The target is a CdiI immunity protein domain-containing protein from Tatumella ptyseos.

Target sequence: MLSTTHIDIMIEGSLNQDFDYITGTETIDDAIDIYTKGLATQDHQDLKKEVLAFLCSDDSTIKSEFKTRYFNYFSPEEGKGLLLRVLEGLEKAEQK

Starting nanobody, numbered sequentially along the chain: EVQLVESGGGLVQAGGSLRLSCVASGITISRHILAWYRQPPGNERDWVATIHLDTEVYADSVKGRFTVSRDNAKNTLYLQMNSLEPEDTATYYCWDFKYDIWGQGTLVTVSS

Predicted complex (target, then binder):
Amino acid sequence: MLSTTHIDIMIEGSLNQDFDYITGTETIDDAIDIYTKGLATQDHQDLKKEVLAFLCSDDSTIKSEFKTRYFNYFSPEEGKGLLLRVLEGLEKAEQK
Amino acid sequence: EVQLVESGGGLVQAGGSLRLSCVASGITISRHILAWYRQPPGNERDWVATIHLDTEVYADSVKGRFTVSRDNAKNTLYLQMNSLEPEDTATYYCWDFKYDIWGQGTLVTVSS
């Protein structure tokens, strides 16, 4: 069973339909960068672990989970791409 | 040609240990998302562990018993399996996320 606690917080709290107002950005890609840059160290690692585990599910599982959990936010087809973009943001935040 | 080749499987008694290897050729795996999966006899392939850079994540069923690691100089992924149980009996596969490629698998049989 996949743990999604930190992904849920990210999507429902910051990367929803109001992301531009919440994050002060015009694109979801910039919102992701702001969100991942602002995470405390433990939250960063917890989110990264969840994202990596989720990405290792097969594509049908990723689509199904997005359909079940995040249908109000992202289409099932967008799920894998979103997770990859979040991972990229987390990696950028690790570099100093 | 890109290939992953697993080795290290075999017969081991419950409580024992094995280390599996996955040697990559045709790609450099140092920054890749790499994973171990296992397919128990007659069942679906299950995710076991993933490594990316310095981050490791494990399925609940193996947490504390298995350790994934990578040796970049040898371009090799490892799975150290300790405290083996009969339920760990499976064919173990390594997988590269970027290329979506699998090795041929290596069989681990844990006897009671």

All structures and binding effects here are predictions from computer-built interfaces, not measurements.

## Mutant 1

Q: What happens if the binder takes Ile33 to Trp in CDR1, with Thr50 to Asn and Thr55 to Arg in CDR2?

A: Predicted affinity falls sharply, and the model finds no reliable complex. In the starting design, Ile33 touches target Leu52 and Leu87, Thr50 rests on target Cys56, and Thr55 hydrogen-bonds to target Lys48. Added bulk or charge repulsion could interfere, but no edit can be singled out. The starting design remains the current lead.

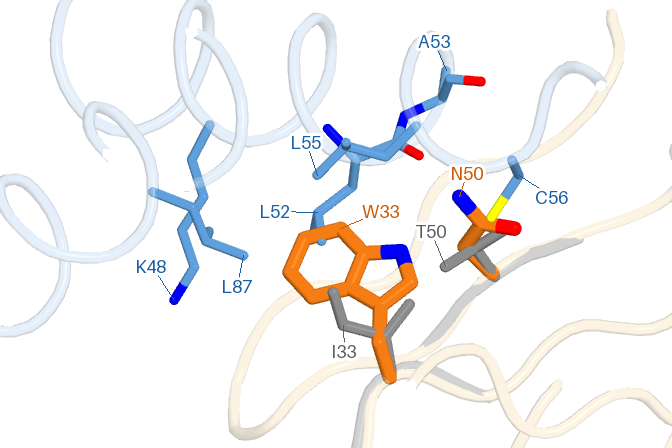
Ile33 to Trp and Thr50 to Asn are overlaid on the earlier pose, with old side chains gray, new ones orange, and target residues including Leu52, Cys56 and Leu87 blue. Throughout, dashed lines are the polar contacts of just the one model drawn; the description keeps to bonds found in a majority of the models.

## Mutant 2

Q: What does Glu56 to Asp do in the binder's CDR2?

A: It is predicted to be beneficial, and this mutant becomes the current lead. Asp keeps the negative charge on a shorter side chain. Both residues only graze target Lys49, so their contacts do not explain the gain.

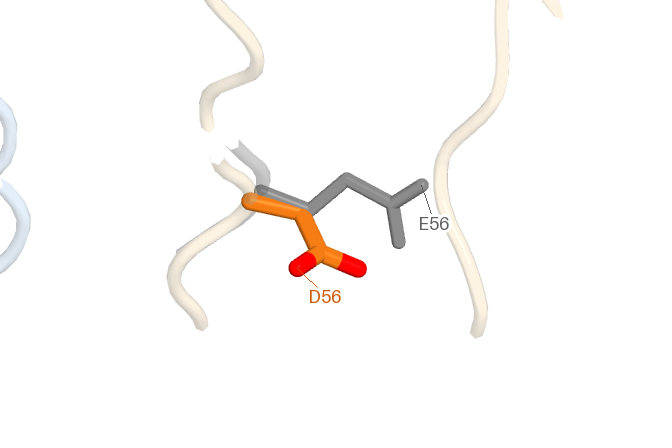
Glu56 to Asp is shown, with no target residue near enough to draw.

## Mutant 3

Q: How does the binder respond to Phe97 to Trp in CDR3?

A: The calculation strongly disfavors it. Phe97 lies against target Leu55, Lys80 and Leu84, whereas the mutant has no dependable placement. The larger ring may be hard to seat with the binder's other residues as they stand, and the current lead keeps Phe.

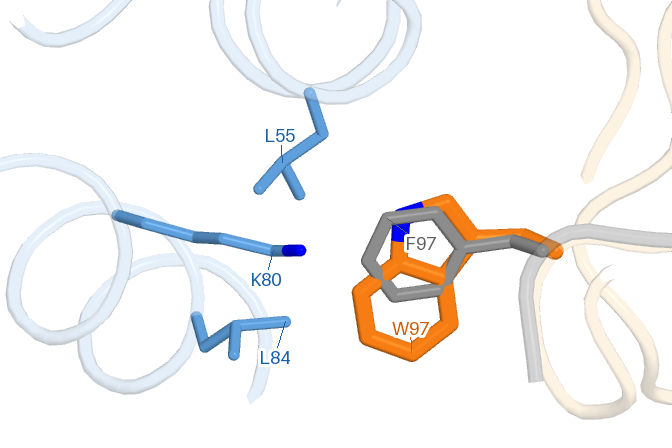
Phe97 to Trp appears beside target Leu55, Lys80 and Leu84.

## Mutant 4

Q: And binder Phe97 to Leu?

A: The modelled interaction gets weaker, so the edit is dropped. Leu still reaches target Leu55 but loses Lys80 and Leu84. Although hydrophobic, it probably covers too little of the patch that the aromatic ring spans.

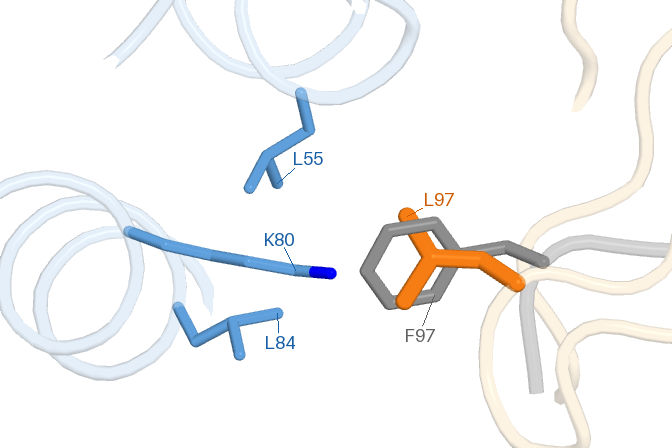
Phe97 to Leu is drawn with target Leu55, Lys80 and Leu84.

## Mutant 5

Q: What follows from Thr55 to Ile in the binder's CDR2?

A: This is predicted to weaken binding greatly, leaving the docking uncertain. In the current lead, which stands, Thr55 hydrogen-bonds to target Gln45 and Lys48 while nestling against Lys48, Lys49 and Leu52. Ile is similarly branched but larger and lacks the hydroxyl, suggesting that a compact polar group matters here.

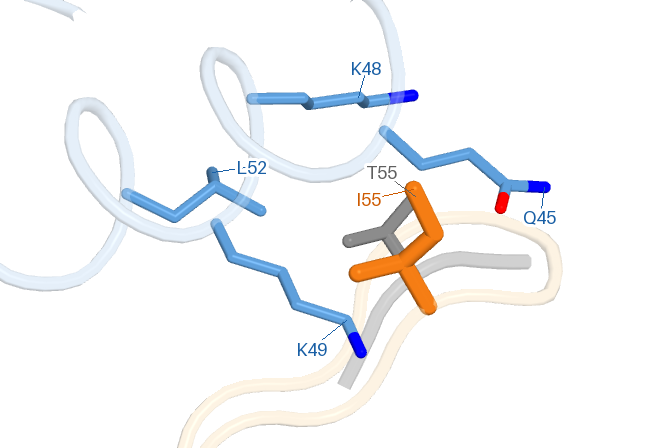
Thr55 to Ile is shown among target Gln45, Lys48, Lys49 and Leu52.

## Mutant 6

Q: Suppose the binder's CDR2 takes His52 to Arg, Leu53 to Tyr and Thr55 to Tyr?

A: The set is predicted to be highly deleterious and is discarded. In the current lead, His52 touches target Leu52 and Leu87 and hydrogen-bonds to target Glu91, which binder Leu53 also contacts. No trustworthy complex emerges with the replacements. Enlarging all these side chains may crowd the loop against the target's helices.

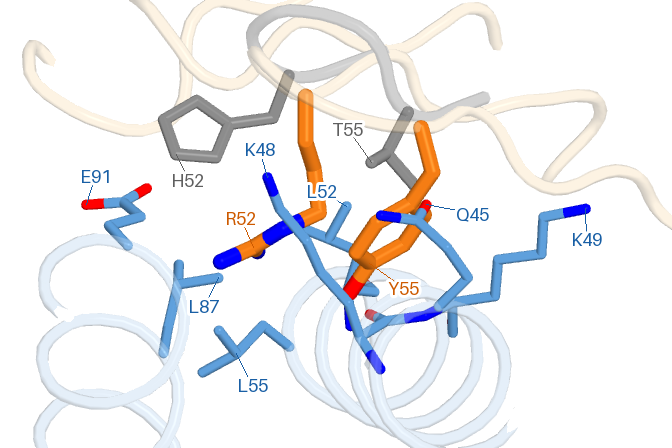
His52 to Arg and Thr55 to Tyr are overlaid on the earlier pose near target Lys48, Leu52 and Glu91.

## Mutant 7

Q: What about Thr50 to Phe in the binder's CDR2?

A: Predicted affinity falls steeply, and Thr stays. It sits against target Cys56, on a helix, while the Phe mutant cannot be placed with confidence. A rigid ring plausibly needs more room than this spot offers.

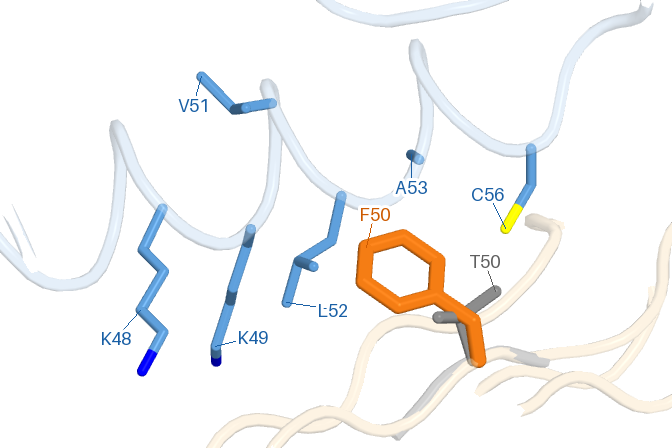
Thr50 to Phe is laid onto the earlier pose beside target Leu52, Ala53 and Cys56.

## Mutant 8

Q: How do binder His52 to Ser, Leu53 to Asp and Thr55 to Leu fare together?

A: They are heavily disfavored by the calculation, and the current lead is unchanged. With no settled complex, the causes are inferred. Ser may not reach target Glu91 as His does, Asp could repel that same glutamate, and Leu lacks the hydroxyl that Thr offers target Gln45 and Lys48.

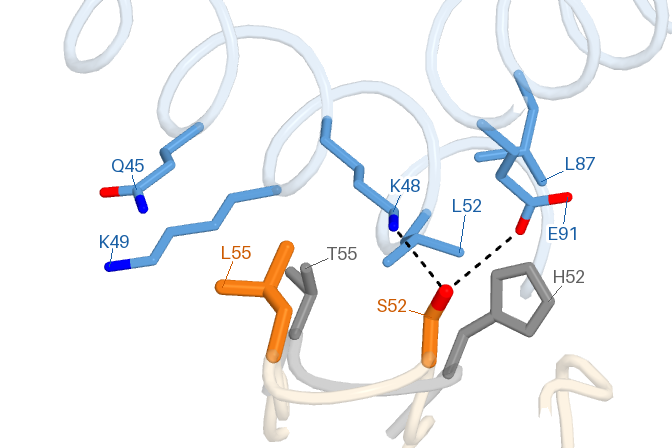
Thr55 to Leu and His52 to Ser appear with target Gln45, Lys48, Leu52 and Glu91.

## Mutant 9

Q: What comes of combining binder Thr50 to Asn, Val57 to Pro and Phe97 to Leu?

A: The modelled interaction gets much weaker, no clear binding mode remains, and the edits are dropped. The original residues touch target Cys56, Lys49 and the Leu55 patch, respectively. Leu97 alone carries a smaller predicted cost, so the other edits probably add to it. Pro, for instance, restricts the backbone of CDR2.

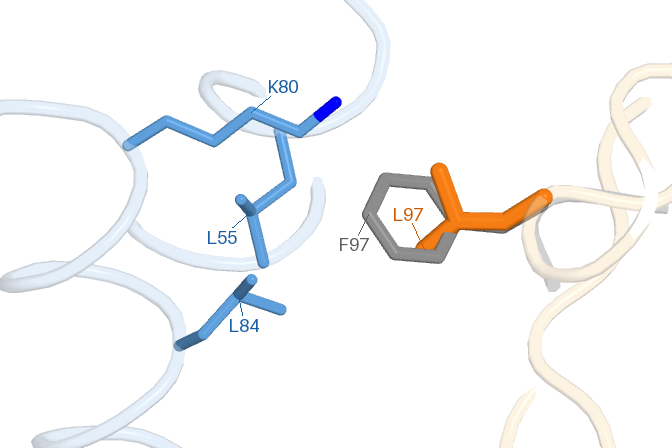
Phe97 to Leu is superimposed on the earlier pose with target Leu55, Lys80 and Leu84.

## Mutant 10

Q: What if the binder takes Thr55 to Leu, Asp56 to Glu and Phe97 to Val?

A: A large fall in affinity is predicted, so the current lead holds. The mutant's placement is unresolved, but each edit is suspect. Leu removes the hydroxyl facing target Gln45 and Lys48, Glu undoes an earlier predicted gain, and Val offers little surface to target Leu55 and Leu84.

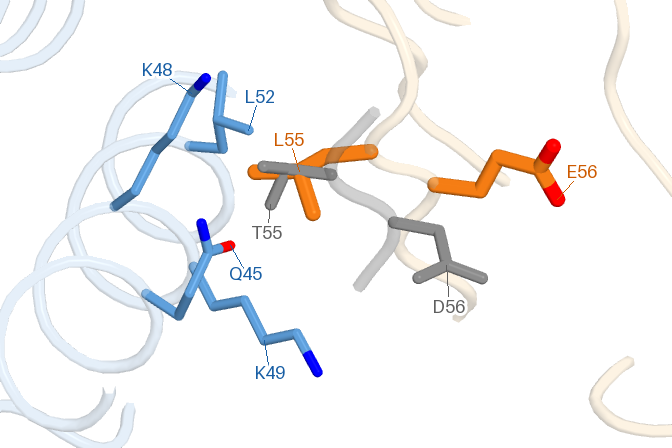
Thr55 to Leu and Asp56 to Glu are shown with target Gln45, Lys48, Lys49 and Leu52.

## Mutant 11

Q: What is the effect of binder Leu53 to Gly, Thr55 to Ser and Val57 to Ile?

A: They are predicted to weaken binding severely and are not kept. The model cannot settle on a complex. Gly removes the side chain touching target Glu91, Ser keeps a hydroxyl but loses a methyl, and Ile adds bulk beside target Lys49. Because they arrive together, we cannot tell whether Ser alone would serve.

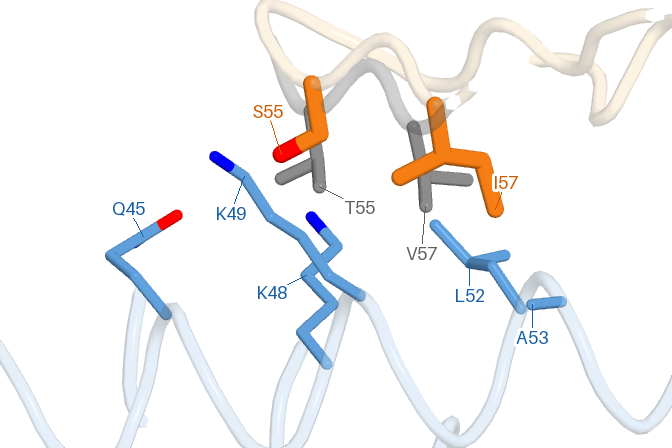
Thr55 to Ser and Val57 to Ile are drawn near target Gln45, Lys48, Lys49 and Leu52.

## Mutant 12

Q: What does binder Thr50 to Asn do by itself?

A: It is predicted to be strongly deleterious, again without a credible docking, and Thr is retained. Asn is longer, more polar and has no methyl to lay against target Cys56. Together with the Phe result, this suggests a need for Thr's compact shape. This edit could also account for the predicted losses in mutants 1 and 9.

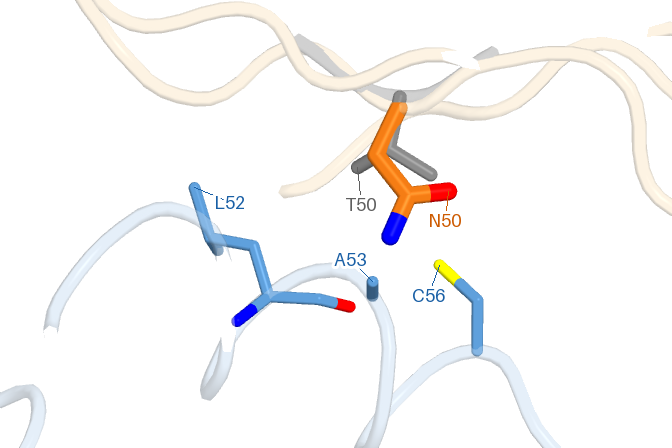
Thr50 to Asn is overlaid on the earlier pose by target Leu52, Ala53 and Cys56.

## Mutant 13

Q: How does Val57 to Phe fare in the binder's CDR2?

A: The calculation disfavors it by a wide margin, so Val stays. Val57 leans on target Lys49, whereas the mutant's position is indeterminate. An aromatic ring may be too bulky this close to the helix.

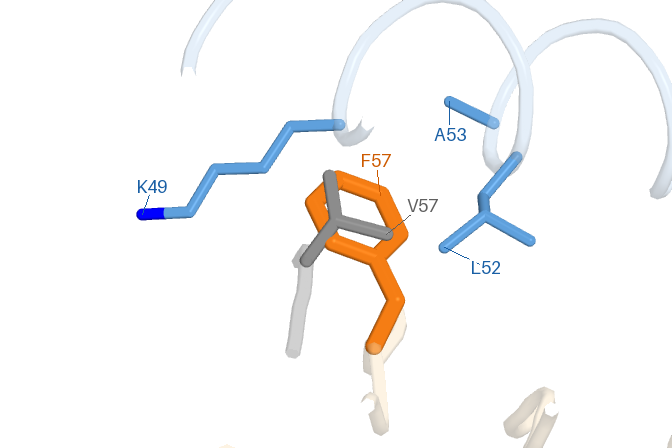
Val57 to Phe appears beside target Lys49, Leu52 and Ala53.

## Mutant 14

Q: What happens with Ile33 to Val in the binder's CDR1?

A: Predicted affinity rises, making this the current lead. Val keeps the contact with target Leu52 but gives up Leu87. Binder Thr50 now also reaches target Leu52, and binder His52 gains backbone and side-chain hydrogen bonds to target Lys48. Meanwhile His52 loses target Leu87 and its hydrogen bond to Glu91, and binder Phe97 loses target Lys80. The shorter side chain may let CDR2 settle better against the helix.

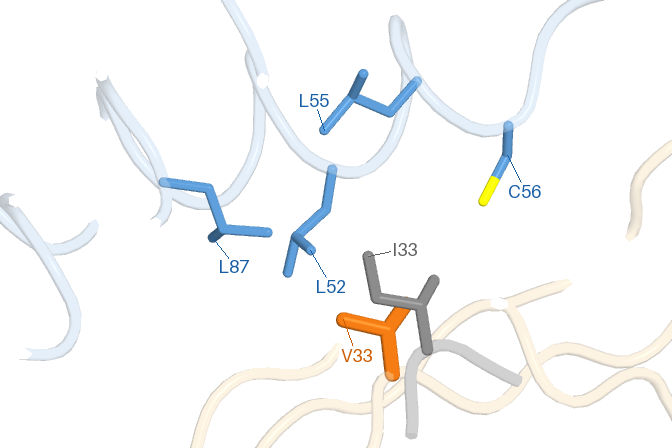
Ile33 to Val is shown with target Leu52, Leu55, Cys56 and Leu87.

## Mutant 15

Q: What does Asp54 to Gly do in the binder's CDR2?

A: The modelled interaction gets far weaker, with no reliable arrangement, and Asp is kept. It has no persistent target contact, so contacts do not explain this. Gly might loosen the loop that presents binder His52 and Thr55.

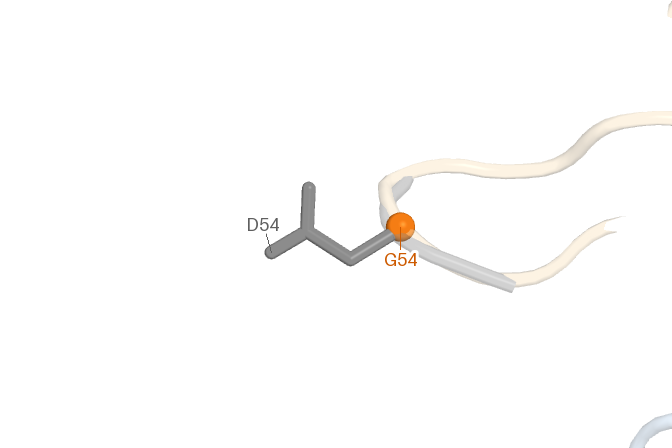
Asp54 to Gly is shown, with no target residue within drawing distance.

## Mutant 16

Q: What about binder Val33 to Ile, Asp56 to Pro and Val57 to Ser?

A: Predicted affinity drops drastically, and the current lead stands. Ile reverses the favored edit beside target Leu52, yet earlier designs dock with it, so it is unlikely to explain why this mutant has no convincing complex. Pro may distort CDR2, and Ser removes nonpolar surface from beside target Lys49.

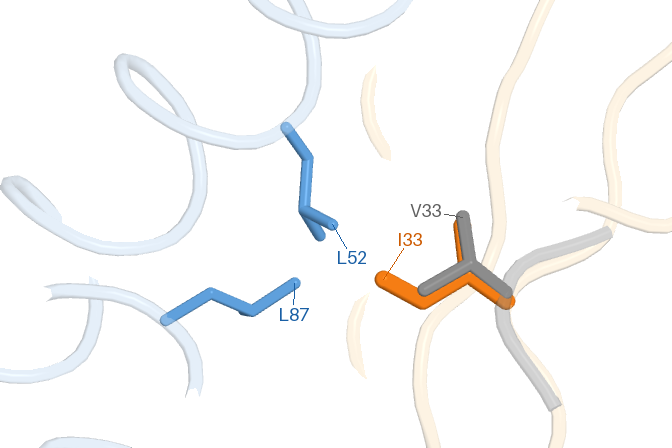
Val33 to Ile is laid onto the earlier pose near target Leu52 and Leu87.

## Mutant 17

Q: What results from Trp95 to Arg, Phe97 to Trp and Lys98 to Glu in the binder's CDR3?

A: The combination is predicted to strengthen binding and becomes the current lead. Trp97 keeps target Leu55 and Leu84, adds Cys56, and hydrogen-bonds to the backbone of Leu55, presumably through the ring NH that Phe lacks. Binder Tyr37 also gains packing against target Cys56. Arg95, like the Trp before it, only brushes that cysteine, and neither residue at binder position 98 holds a steady contact.

Trp97 alone is strongly disfavored in mutant 3, so context evidently matters. Removing Trp95 or having Val33 may make room, but no mutant separates these possibilities.

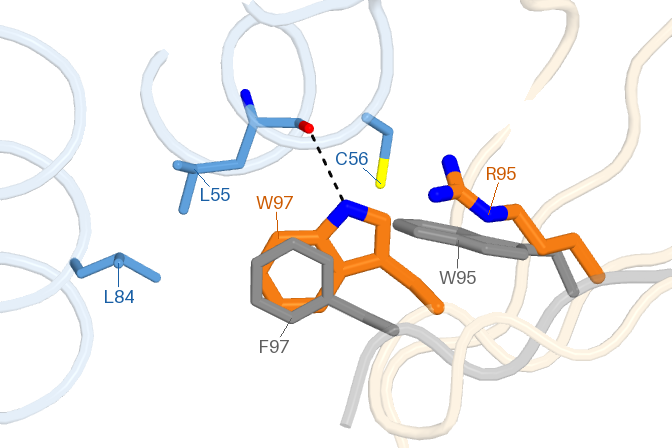
Phe97 to Trp and Trp95 to Arg appear with target Leu55, Cys56 and Leu84.

## The resulting design

Mutant 17 is the best overall, with a confidently modelled interface and predicted binding far stronger than the start. It carries Ile33 to Val, Glu56 to Asp, Trp95 to Arg, Phe97 to Trp and Lys98 to Glu.

Final sequence: EVQLVESGGGLVQAGGSLRLSCVASGITISRHVLAWYRQPPGNERDWVATIHLDTDVYADSVKGRFTVSRDNAKNTLYLQMNSLEPEDTATYYCRDWEYDIWGQGTLVTVSS

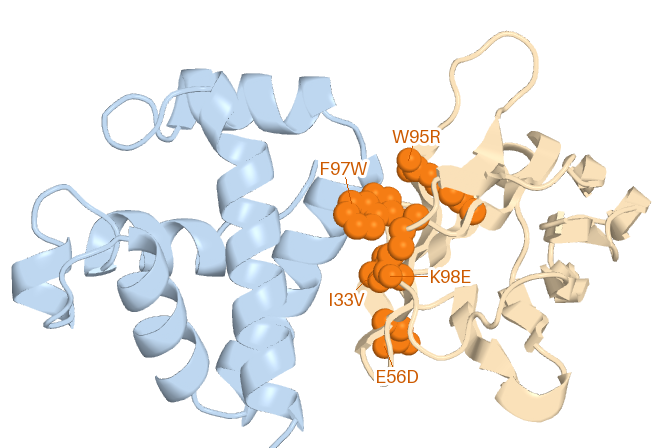
The whole final complex shows the target in pale blue and the binder in pale orange, with side chains that differ from the start as orange spheres.

## What the target wants

The predictions favor compact binder side chains along the target's helical surface: Val33 against target Leu52, Thr50 against target Leu52 and Cys56, and Val57 against target Lys49. Hydrogen bonds flank these contacts, from binder Thr55 to target Gln45 and Lys48, and from binder His52 to target Lys48 and, again in the final design, Glu91.

The patch around target Leu55 and Leu84 favors an aromatic residue at binder position 97, with Trp favored only alongside Val33, Arg95 and Glu98. The binder's framework contributes too, although neither of these residues is varied: Tyr37 hydrogen-bonds to the backbone of target Cys56, and Trp47 covers target Leu2, Ala53 and Cys56. Asp is preferred at binder positions 54 and 56 despite little direct contact.

On the binder, the calculations argue against Phe at 50 or 57, Asn at 50, Ile at 55, Gly at 54 and Leu at 97. Every mutant that changes several CDR2 residues at once is also strongly disfavored.